Substitutions in a minibinder against a nucleotidyltransferase domain-containing protein

The binder covered a surface of its target, a nucleotidyltransferase domain-containing protein, where a helix lay beside a strand and the loop that followed it. Nonpolar side chains occupied the middle of this surface, with charged ones around the rim. All structures and outcomes described here were computed, and none was measured in an assay.

Target sequence: MVPSEDRYHRLWRSIYNVLTHQGLKISRVAKAGSRAKQQYRPDSDMDIIFAVVGDPSKREFYPKLIKVMNDNFRTEHVYPGDSYNVVHIDFIRGGKFVLVLLTEKEFDNQHGQNIEYRRDNL

Starting binder sequence: MKLLELQIKFIEKVVKEILKEAKTKKELKERYKKGTFRAFDKETGINLLYFLHIIGNEIILYFIDENDKVFGVNITDPKNAKVELVAQ

A model of the two together, with the target as the first chain:
């Protein structure tokens, strides 16, 4: 099942709320990857970037992040990417997210065709 | 025996079982890269979430208990694998 854009928007807002409840301060959100470039299939991943305030220890926090996603959402799979700041989330009712956590400095250094969501649309 | 010691022993058992089933990096990736898993010890009631993380040249199994206590087991060289407490 391929989620609509509206469902993808609701899902990342839910992820945002869960992570904020866990104490993360997320200042900026952007769509990235093939969906931001408008070069995607209906079943392409939704790549979402969260800019996190501060510089938390990724090694200590990251396993807890995997558990938080696993515990708070109905997922088929939650698993790490190739780095400590990427989480893959496959939802049971369809939709695949790639969640990327960056520091604000790393977010500002991003290039390409990312589409930042405006604060007033959260 | 204290809970921490029981958790470490159970993790050692789970890691040994994983390494019996998957002897190479390729086999570990095929079996464990995509997903999170649960290990349950009926004797103690210990319930751990675990997943494989390959980062750089390291292969690490992370185990997390219900209270967000985090253990890591670096299995890059299985003969030297030890259970380490990463976060509490």
């Amino acid at each position: 099942m391929v989620p609509s854009e509206d469902r993808y928007h609701r899902l990342w807002r839910s992820i945002y709320n869960v992570l904020t409840h866990q104490g993360l301060k997320i200042s900026r959100v952007a769509k990235a990857g093939s969906r931001a470039k408008q070069q995607y299939r209906p079943d392409s991943d939704m790549d979402i970037i969260f800019a996190v305030v501060g510089d938390p220890s990724k090694r200590e926090f990251y396993p807890k992040l995997i558990k938080v996603m696993n515990d708070n959402f109905r997922t088929e799979h939650v698993y790490p990417g190739d780095s400590y700041n990427v989480v893959h989330i496959d939802f049971i009712r369809g939709g695949k997210f790639v969640l990327v956590l960056l520091t604000e400095k790393e977010f500002d250094n991003q290039h390409g065709q990312n589409i930042e969501y405006r604060r007033d649309n959260l | 025996m204290k809970l921490l010691e029981l958790q470490i022993k159970f993790i050692e058992k789970v890691v040994k079982e994983i390494l019996k089933e998957a002897k190479t990096k390729k086999e570990l990736k095929e079996r464990y890269k995509k997903g999170t898993f649960r290990a349950f010890d009926k004797e103690t009631g210990i319930n751990l979430l675990y997943f494989l993380h390959i980062i750089g040249n390291e292969i690490i199994l992370y185990f997390i208990d219900e209270n967000d206590k985090v253990f890591g087991v670096n299995i890059t060289d299985p003969k030297n694998a030890k259970v380490e407490l990463v976060a509490q």

The binder presented a sheet to this surface. Its second strand laid L49, F51, H53 and I55 across the target from helix to loop, while its third, fourth and fifth strands lay mainly against the helix. Each trial altered the best design so far, called the template, and was compared with it. Substitutions were carried forward only when the variant became the new template.

In trial 1, introducing K34L, T36S and A87R made the predicted complex far weaker. In a binder loop, K34 had touched target H77 and Y79 and formed a salt bridge with target D90, which uncharged leucine could not keep. Binder S36 retained a hydrogen bond to target N70, while R87 scarcely reached target E60, where alanine had rested. The lost bridge was one plausible cause.

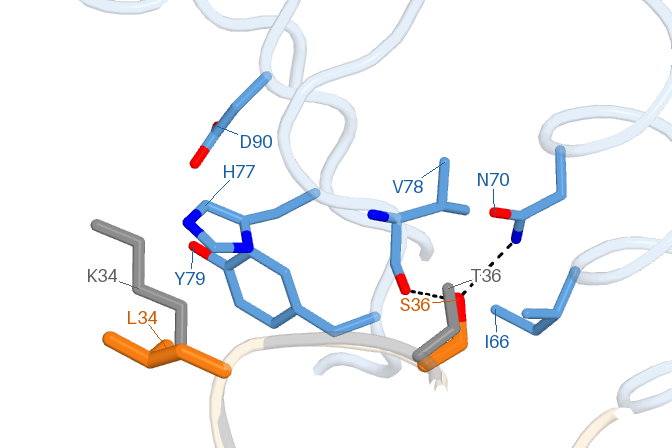
T36S and K34L near target N70, H77, V78, Y79 and D90, with old side chains gray, new ones orange and target residues blue. The close-ups each come from a single predicted structure, whose polar contacts are dashed; some don't hold up in repeat predictions, and the text doesn't count them.

In trial 2, variant K34A, F51L and A87I behaved in the prediction as a severely compromised binder and could not be placed reliably. Binder F51 had sat among target P63, I66 and P80. Leucine may have filled this nonpolar patch less well, and alanine at binder position 34 lacked lysine's reach and charge.

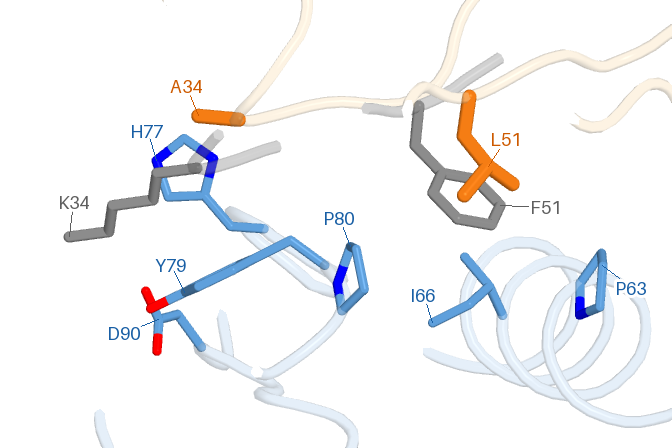
F51L and K34A with target P63, I66, H77, Y79, P80 and D90.

Carrying L49P, L52M and I64L in trial 3, the binder was predicted to bind far worse than the template. Binder L49 and I64 had both touched target K67, but the new contacts were uncertain. Proline lacks the backbone hydrogen used in strand pairing, so it may have disturbed the second strand.

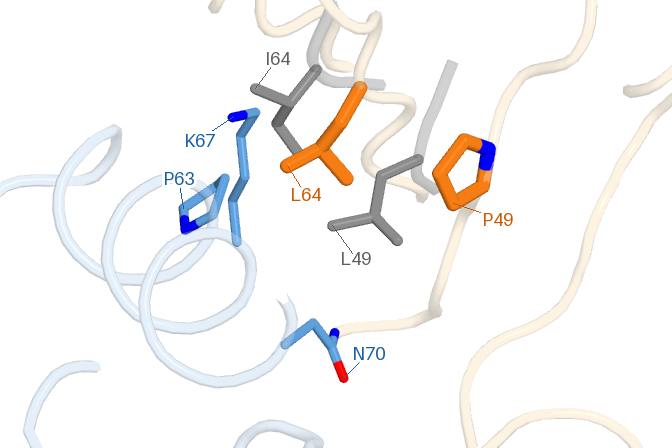
I64L and L49P with target P63, K67 and N70.

With F51H, I64Y and D68Y applied in trial 4, computed binding was greatly reduced, and no dependable arrangement emerged. The variant put a more polar ring at the position facing target P63, I66 and P80, removed the acid paired with target K67, and added bulk opposite the helix. Any of these could have contributed.

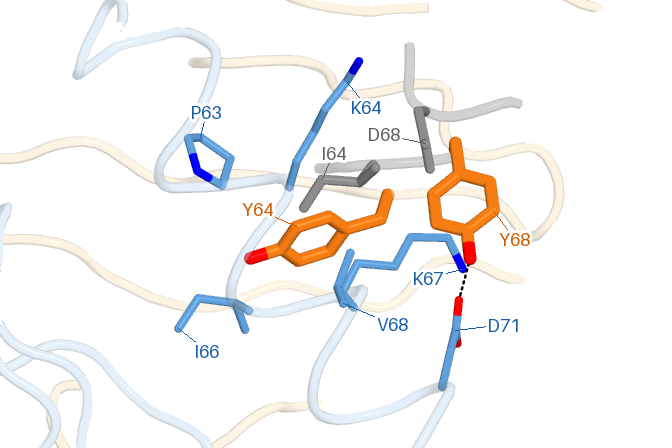
D68Y and I64Y with target P63, K64, I66, K67, V68 and D71.

In trial 5, variant I64V, E66D and G72A was predicted to be affinity-enhancing and became the template. On the binder's third strand, the smaller V64 still lay against target P63 and K67. Loop residue D66 only grazed target K67, as glutamate had, and A72 on the fourth strand just reached target R59. Nearby, binder Y62 added close contact to its hydrogen bond with target Y84. The sheet may have settled more comfortably, but no single substitution could be credited.

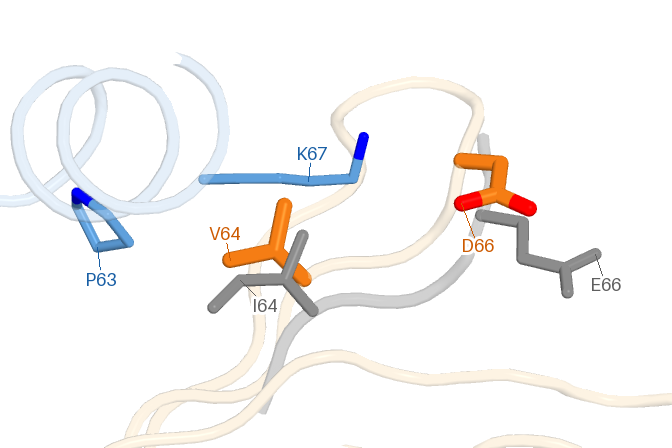
I64V and E66D with target P63 and K67.

When K34S, L49V and D66T were introduced in trial 6, the modelled complex was far weaker and its geometry uncertain. In the template, binder K34 had touched target H77 and Y79, and binder L49 had touched target K67 and N70. The shorter replacements may have failed to span those distances.

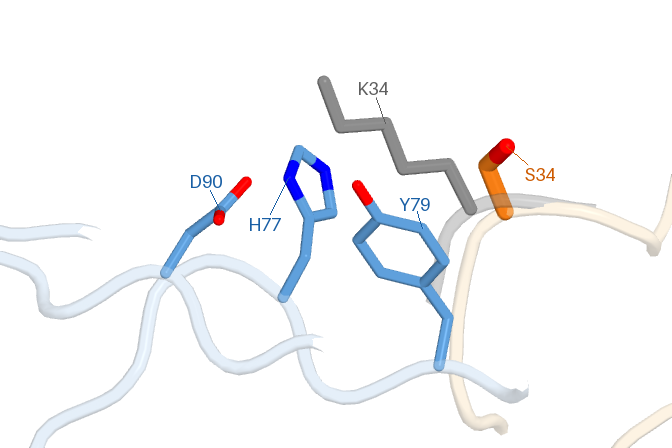
K34S with target H77, Y79 and D90.

In trial 7, variant K33R, L49W and F51Y was modelled as a much poorer binder. R33 remained marginal and Y51 kept phenylalanine's contacts, but W49 lost leucine's hold on target K67 and N70. The salt bridge from binder R38 to target D71 also disappeared, suggesting that the larger rings fitted poorly along the helix.

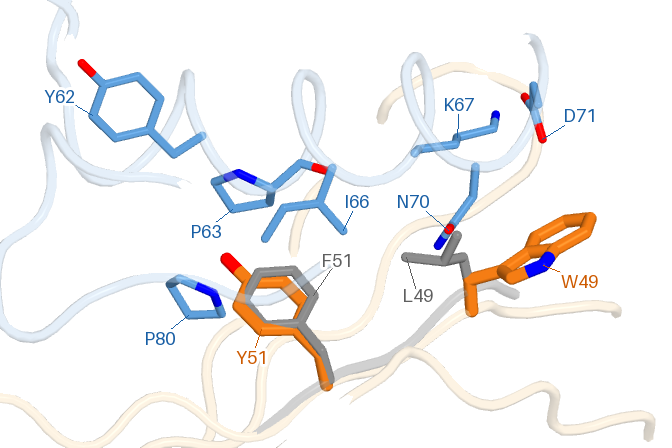
F51Y and L49W with target P63, I66, K67, N70 and P80.

Carrying V86L alone in trial 8, the binder was expected to bind worse than the template. On the fifth strand, leucine pressed against target R59 and E60, which valine had only brushed, while binder Y62 lost its contacts with target Y84. The longer side chain may have gained local contact by shifting the rest of the sheet.

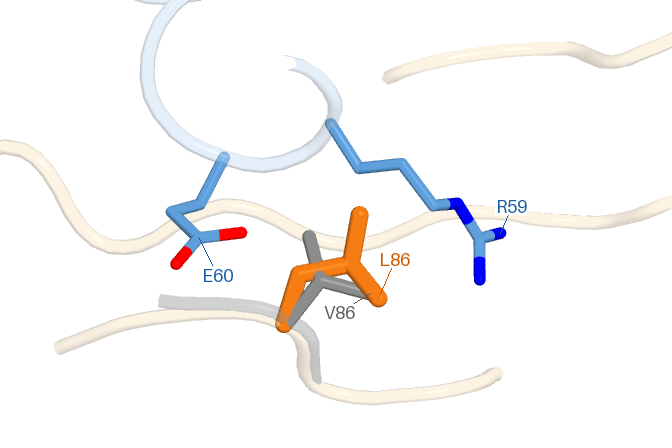
V86L with target R59 and E60.

With A39S, D68G and A87S applied in trial 9, predicted binding was reduced. Binder position 39 stayed clear of the target, and S87 gained a hydrogen bond to target K64, but G68 nearly lost aspartate's contact with that lysine. This loss, or glycine's flexibility within a strand, may have outweighed the new bond.

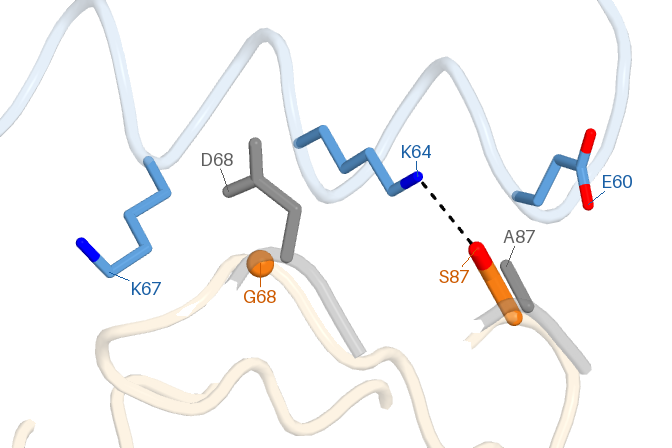
A87S and D68G with target E60, K64 and K67.

In trial 10, variant I55R was computed to be strongly affinity-lowering. Isoleucine had rested on S83 and Y84 in the target loop, whereas arginine kept only Y84, and binder T36 also parted from target V78. The loop seemed to suit a compact nonpolar partner better than a long, charged one, which is costly to withdraw from water.

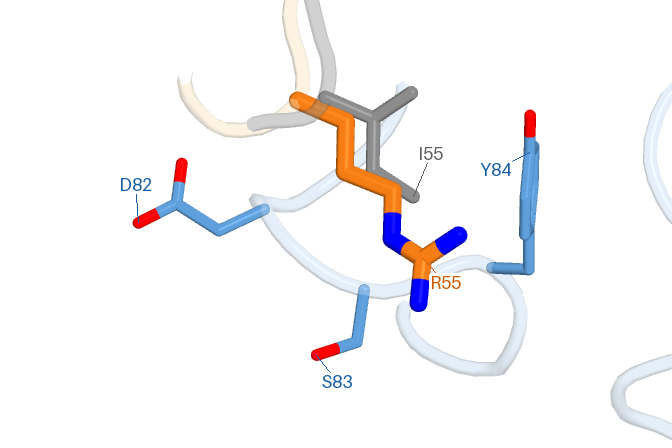
I55R with target D82, S83 and Y84.

When L52F was introduced in trial 11, the predicted complex was weaker. Both residues at this second-strand position made only glancing contact with target P80, so the contacts did not explain the result.

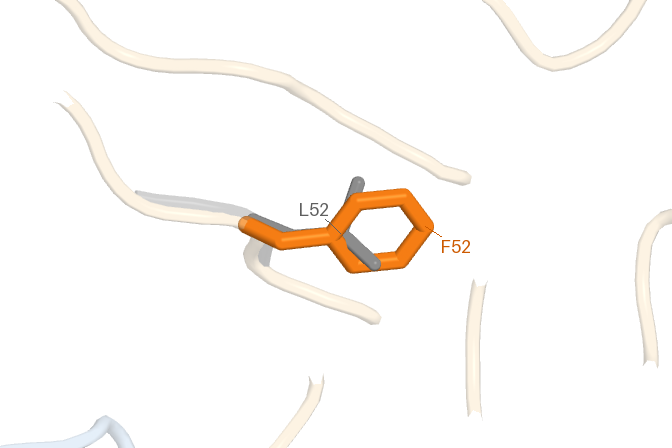
L52F, with no target residue close enough to be drawn.

In trial 12, variant Y62W behaved in the prediction as an improved binder and became the template. On the third strand, tyrosine had touched target P63 and Y84 and hydrogen-bonded to the latter. Tryptophan kept P63 and exchanged Y84 for target R59. Elsewhere, binder H53 gained a hydrogen bond to the backbone of target S83, and binder I55 and V86 met target D82 and E60, respectively. The broader ring apparently seated the sheet better against both helix and loop, making the bond to Y84 dispensable.

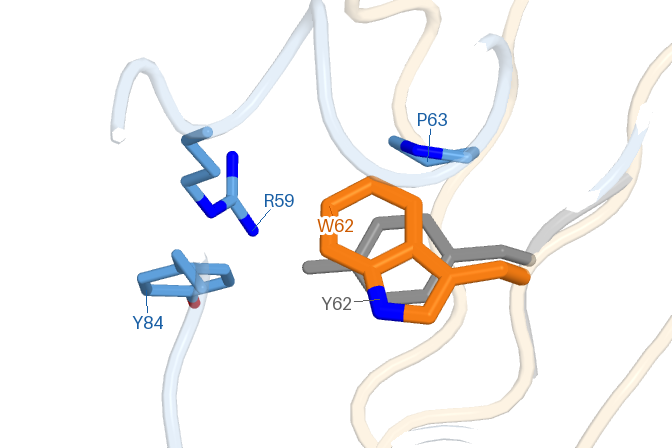
Binder Y62W with target R59, P63 and Y84.

Carrying K34T, H53I and V86Y in trial 13, the binder was predicted to bind worse than the new template. I53 still touched target P80 and Y84, but its hydrocarbon side chain could not reproduce histidine's hydrogen bonds to the target backbone at G81 and S83. Binder Y86 stayed on target E60, while T34 lost the bridge to target D90 and binder E84 lost one to target R59. These polar losses probably shared responsibility.

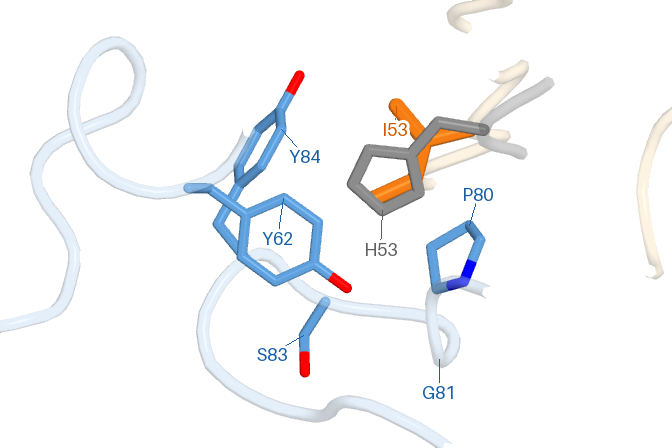
H53I with target Y62, P80, G81, S83 and Y84.

With K34M, D68F and E84R applied in trial 14, modelled binding was sharply reduced. The original residues had formed salt bridges with target D90, K67 and R59, respectively, and each was lost. Binder R84 now placed a positive charge beside target R59. Neither the wider contact of F68 with the helix nor a new bridge from binder D66 to target K67 compensated, suggesting that charge matching around the rim mattered.

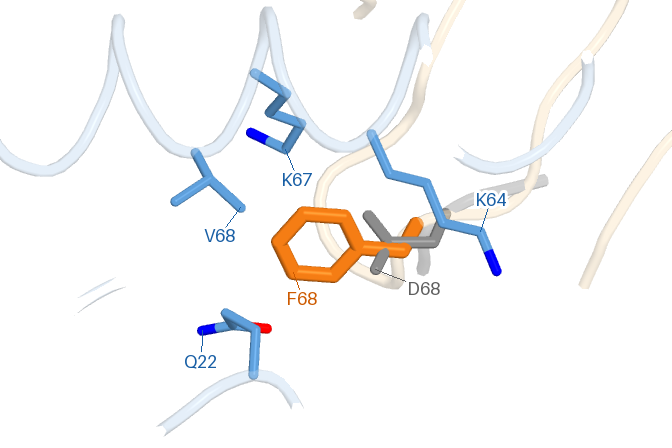
D68F with target Q22, K64, K67 and V68.

In trial 15, variant I55Y, D68S and A87K was predicted to lower affinity greatly. Binder Y55 touched the same loop residues as isoleucine, but neighboring H53 lost its bond to target S83. Binder S68 could not keep the salt bridge to target K67, and K87 hardly met target E60. Crowding at the loop and the missing acid were both possible causes.

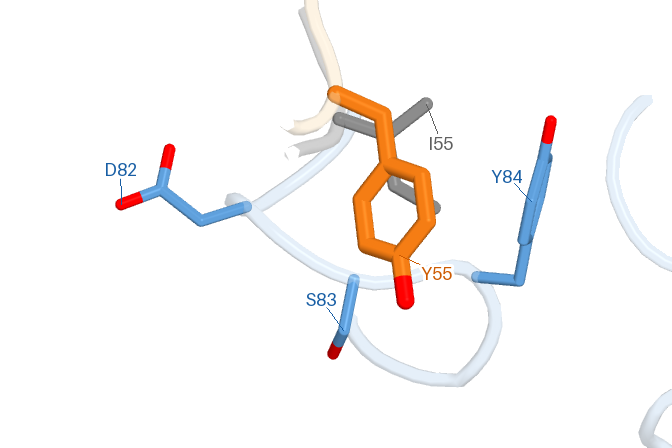
I55Y with target D82, S83 and Y84.

When F40K, L48F and D66N were introduced in trial 16, the predicted complex was about as tight as before, and the template was retained. Binder positions 40 and 48 had no lasting target contact in either design, and position 66 only skimmed target K67. Their peripheral placement probably explained the tolerance.

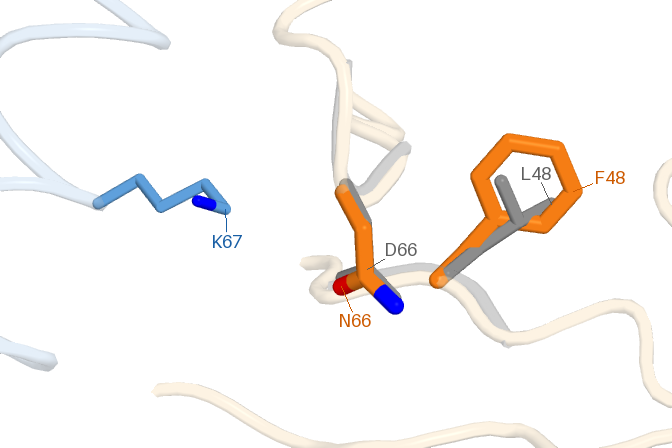
D66N and L48F with target K67.

In trial 17, variant K34D, F51I and D66A was modelled as a severely compromised binder. Where F51 had spanned target P63, I66 and P80, isoleucine reached only I66. Binder D34 kept target Y79 but lost H77 and the bridge to D90, while A66 stayed marginal. Both the thinner central contact and the charge reversal plausibly contributed.

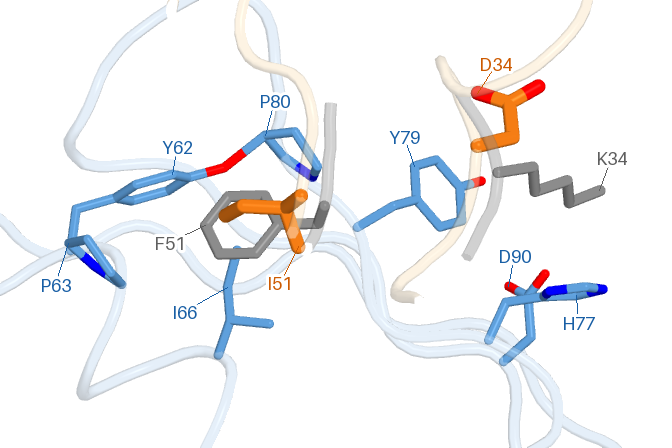
F51I and K34D with target P63, I66, H77, Y79, P80 and D90.

Carrying L49R, F51Y and H53D in trial 18, the binder was expected to bind far worse than the template, and its placement was unreliable. Arginine may have been repelled by target K67, against which leucine had rested. Aspartate, unlike histidine, could neither lay a ring against target Y62, P80 and Y84 nor donate a side-chain hydrogen bond to the loop.

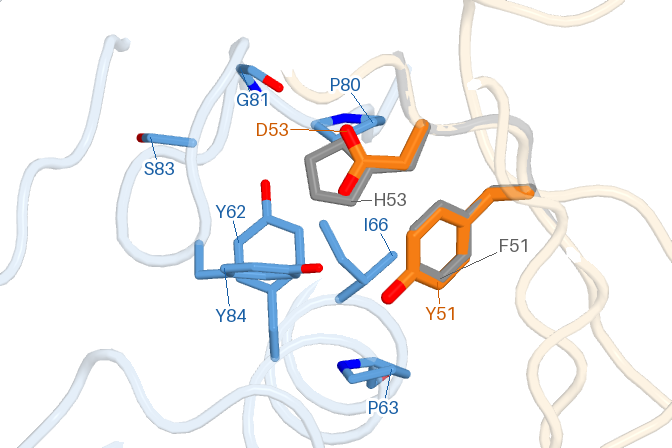
H53D and F51Y laid onto the template's pose, with target Y62, P63, I66, P80, G81, S83 and Y84.

With K34N, D68P and A72P applied in trial 19, computed binding was greatly reduced. Binder N34 lost the bridge to target D90, P68 lost that to target K67, and H53 lost its bond to target S83. Binder D66 paired with K67 instead, without rescuing the variant. The prolines may also have distorted the fourth strand.

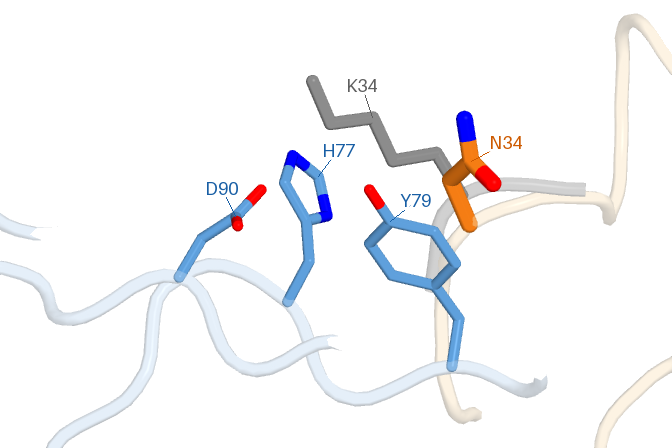
K34N with target H77, Y79 and D90.

The best design was therefore that of trial 12, which carried I64V, E66D, G72A and Y62W. It was predicted to bind far better than the starting binder, and its interface was modelled with confidence.

Final binder sequence: MKLLELQIKFIEKVVKEILKEAKTKKELKERYKKGTFRAFDKETGINLLYFLHIIGNEIILWFVDDNDKVFAVNITDPKNAKVELVAQ

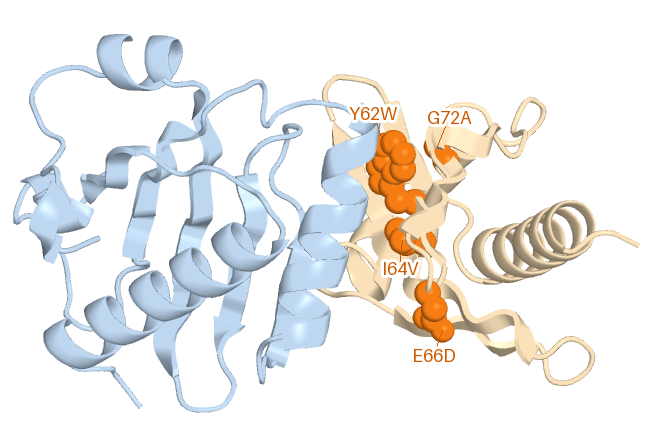
The whole final complex, with the target pale blue, the binder pale orange and side chains that differ from the start as orange spheres.

Overall, the predictions favored a closely fitted, largely nonpolar center. Single substitutions supported tryptophan at binder position 62, against target R59 and P63, isoleucine over arginine at 55, against the target loop, and valine over leucine at 86, against target E60. Combined substitutions pointed less directly to binder F51 on target P63, I66 and P80, to the modest aliphatic side chains of binder L49 and V64 beside target K67, and to binder H53, whose ring both touched the loop and hydrogen-bonded to its backbone.

Around that center, the predictions favored complementary charges, although none was tested alone: binder K34 with target D90, binder R38 with target D71, binder D68 with target K67, and binder E84 with target R59. They disfavored variants that removed or reversed those charges, put proline in a strand, placed charge among the second strand's contact residues, or added bulk at binder positions 49, 52, 55 or 86.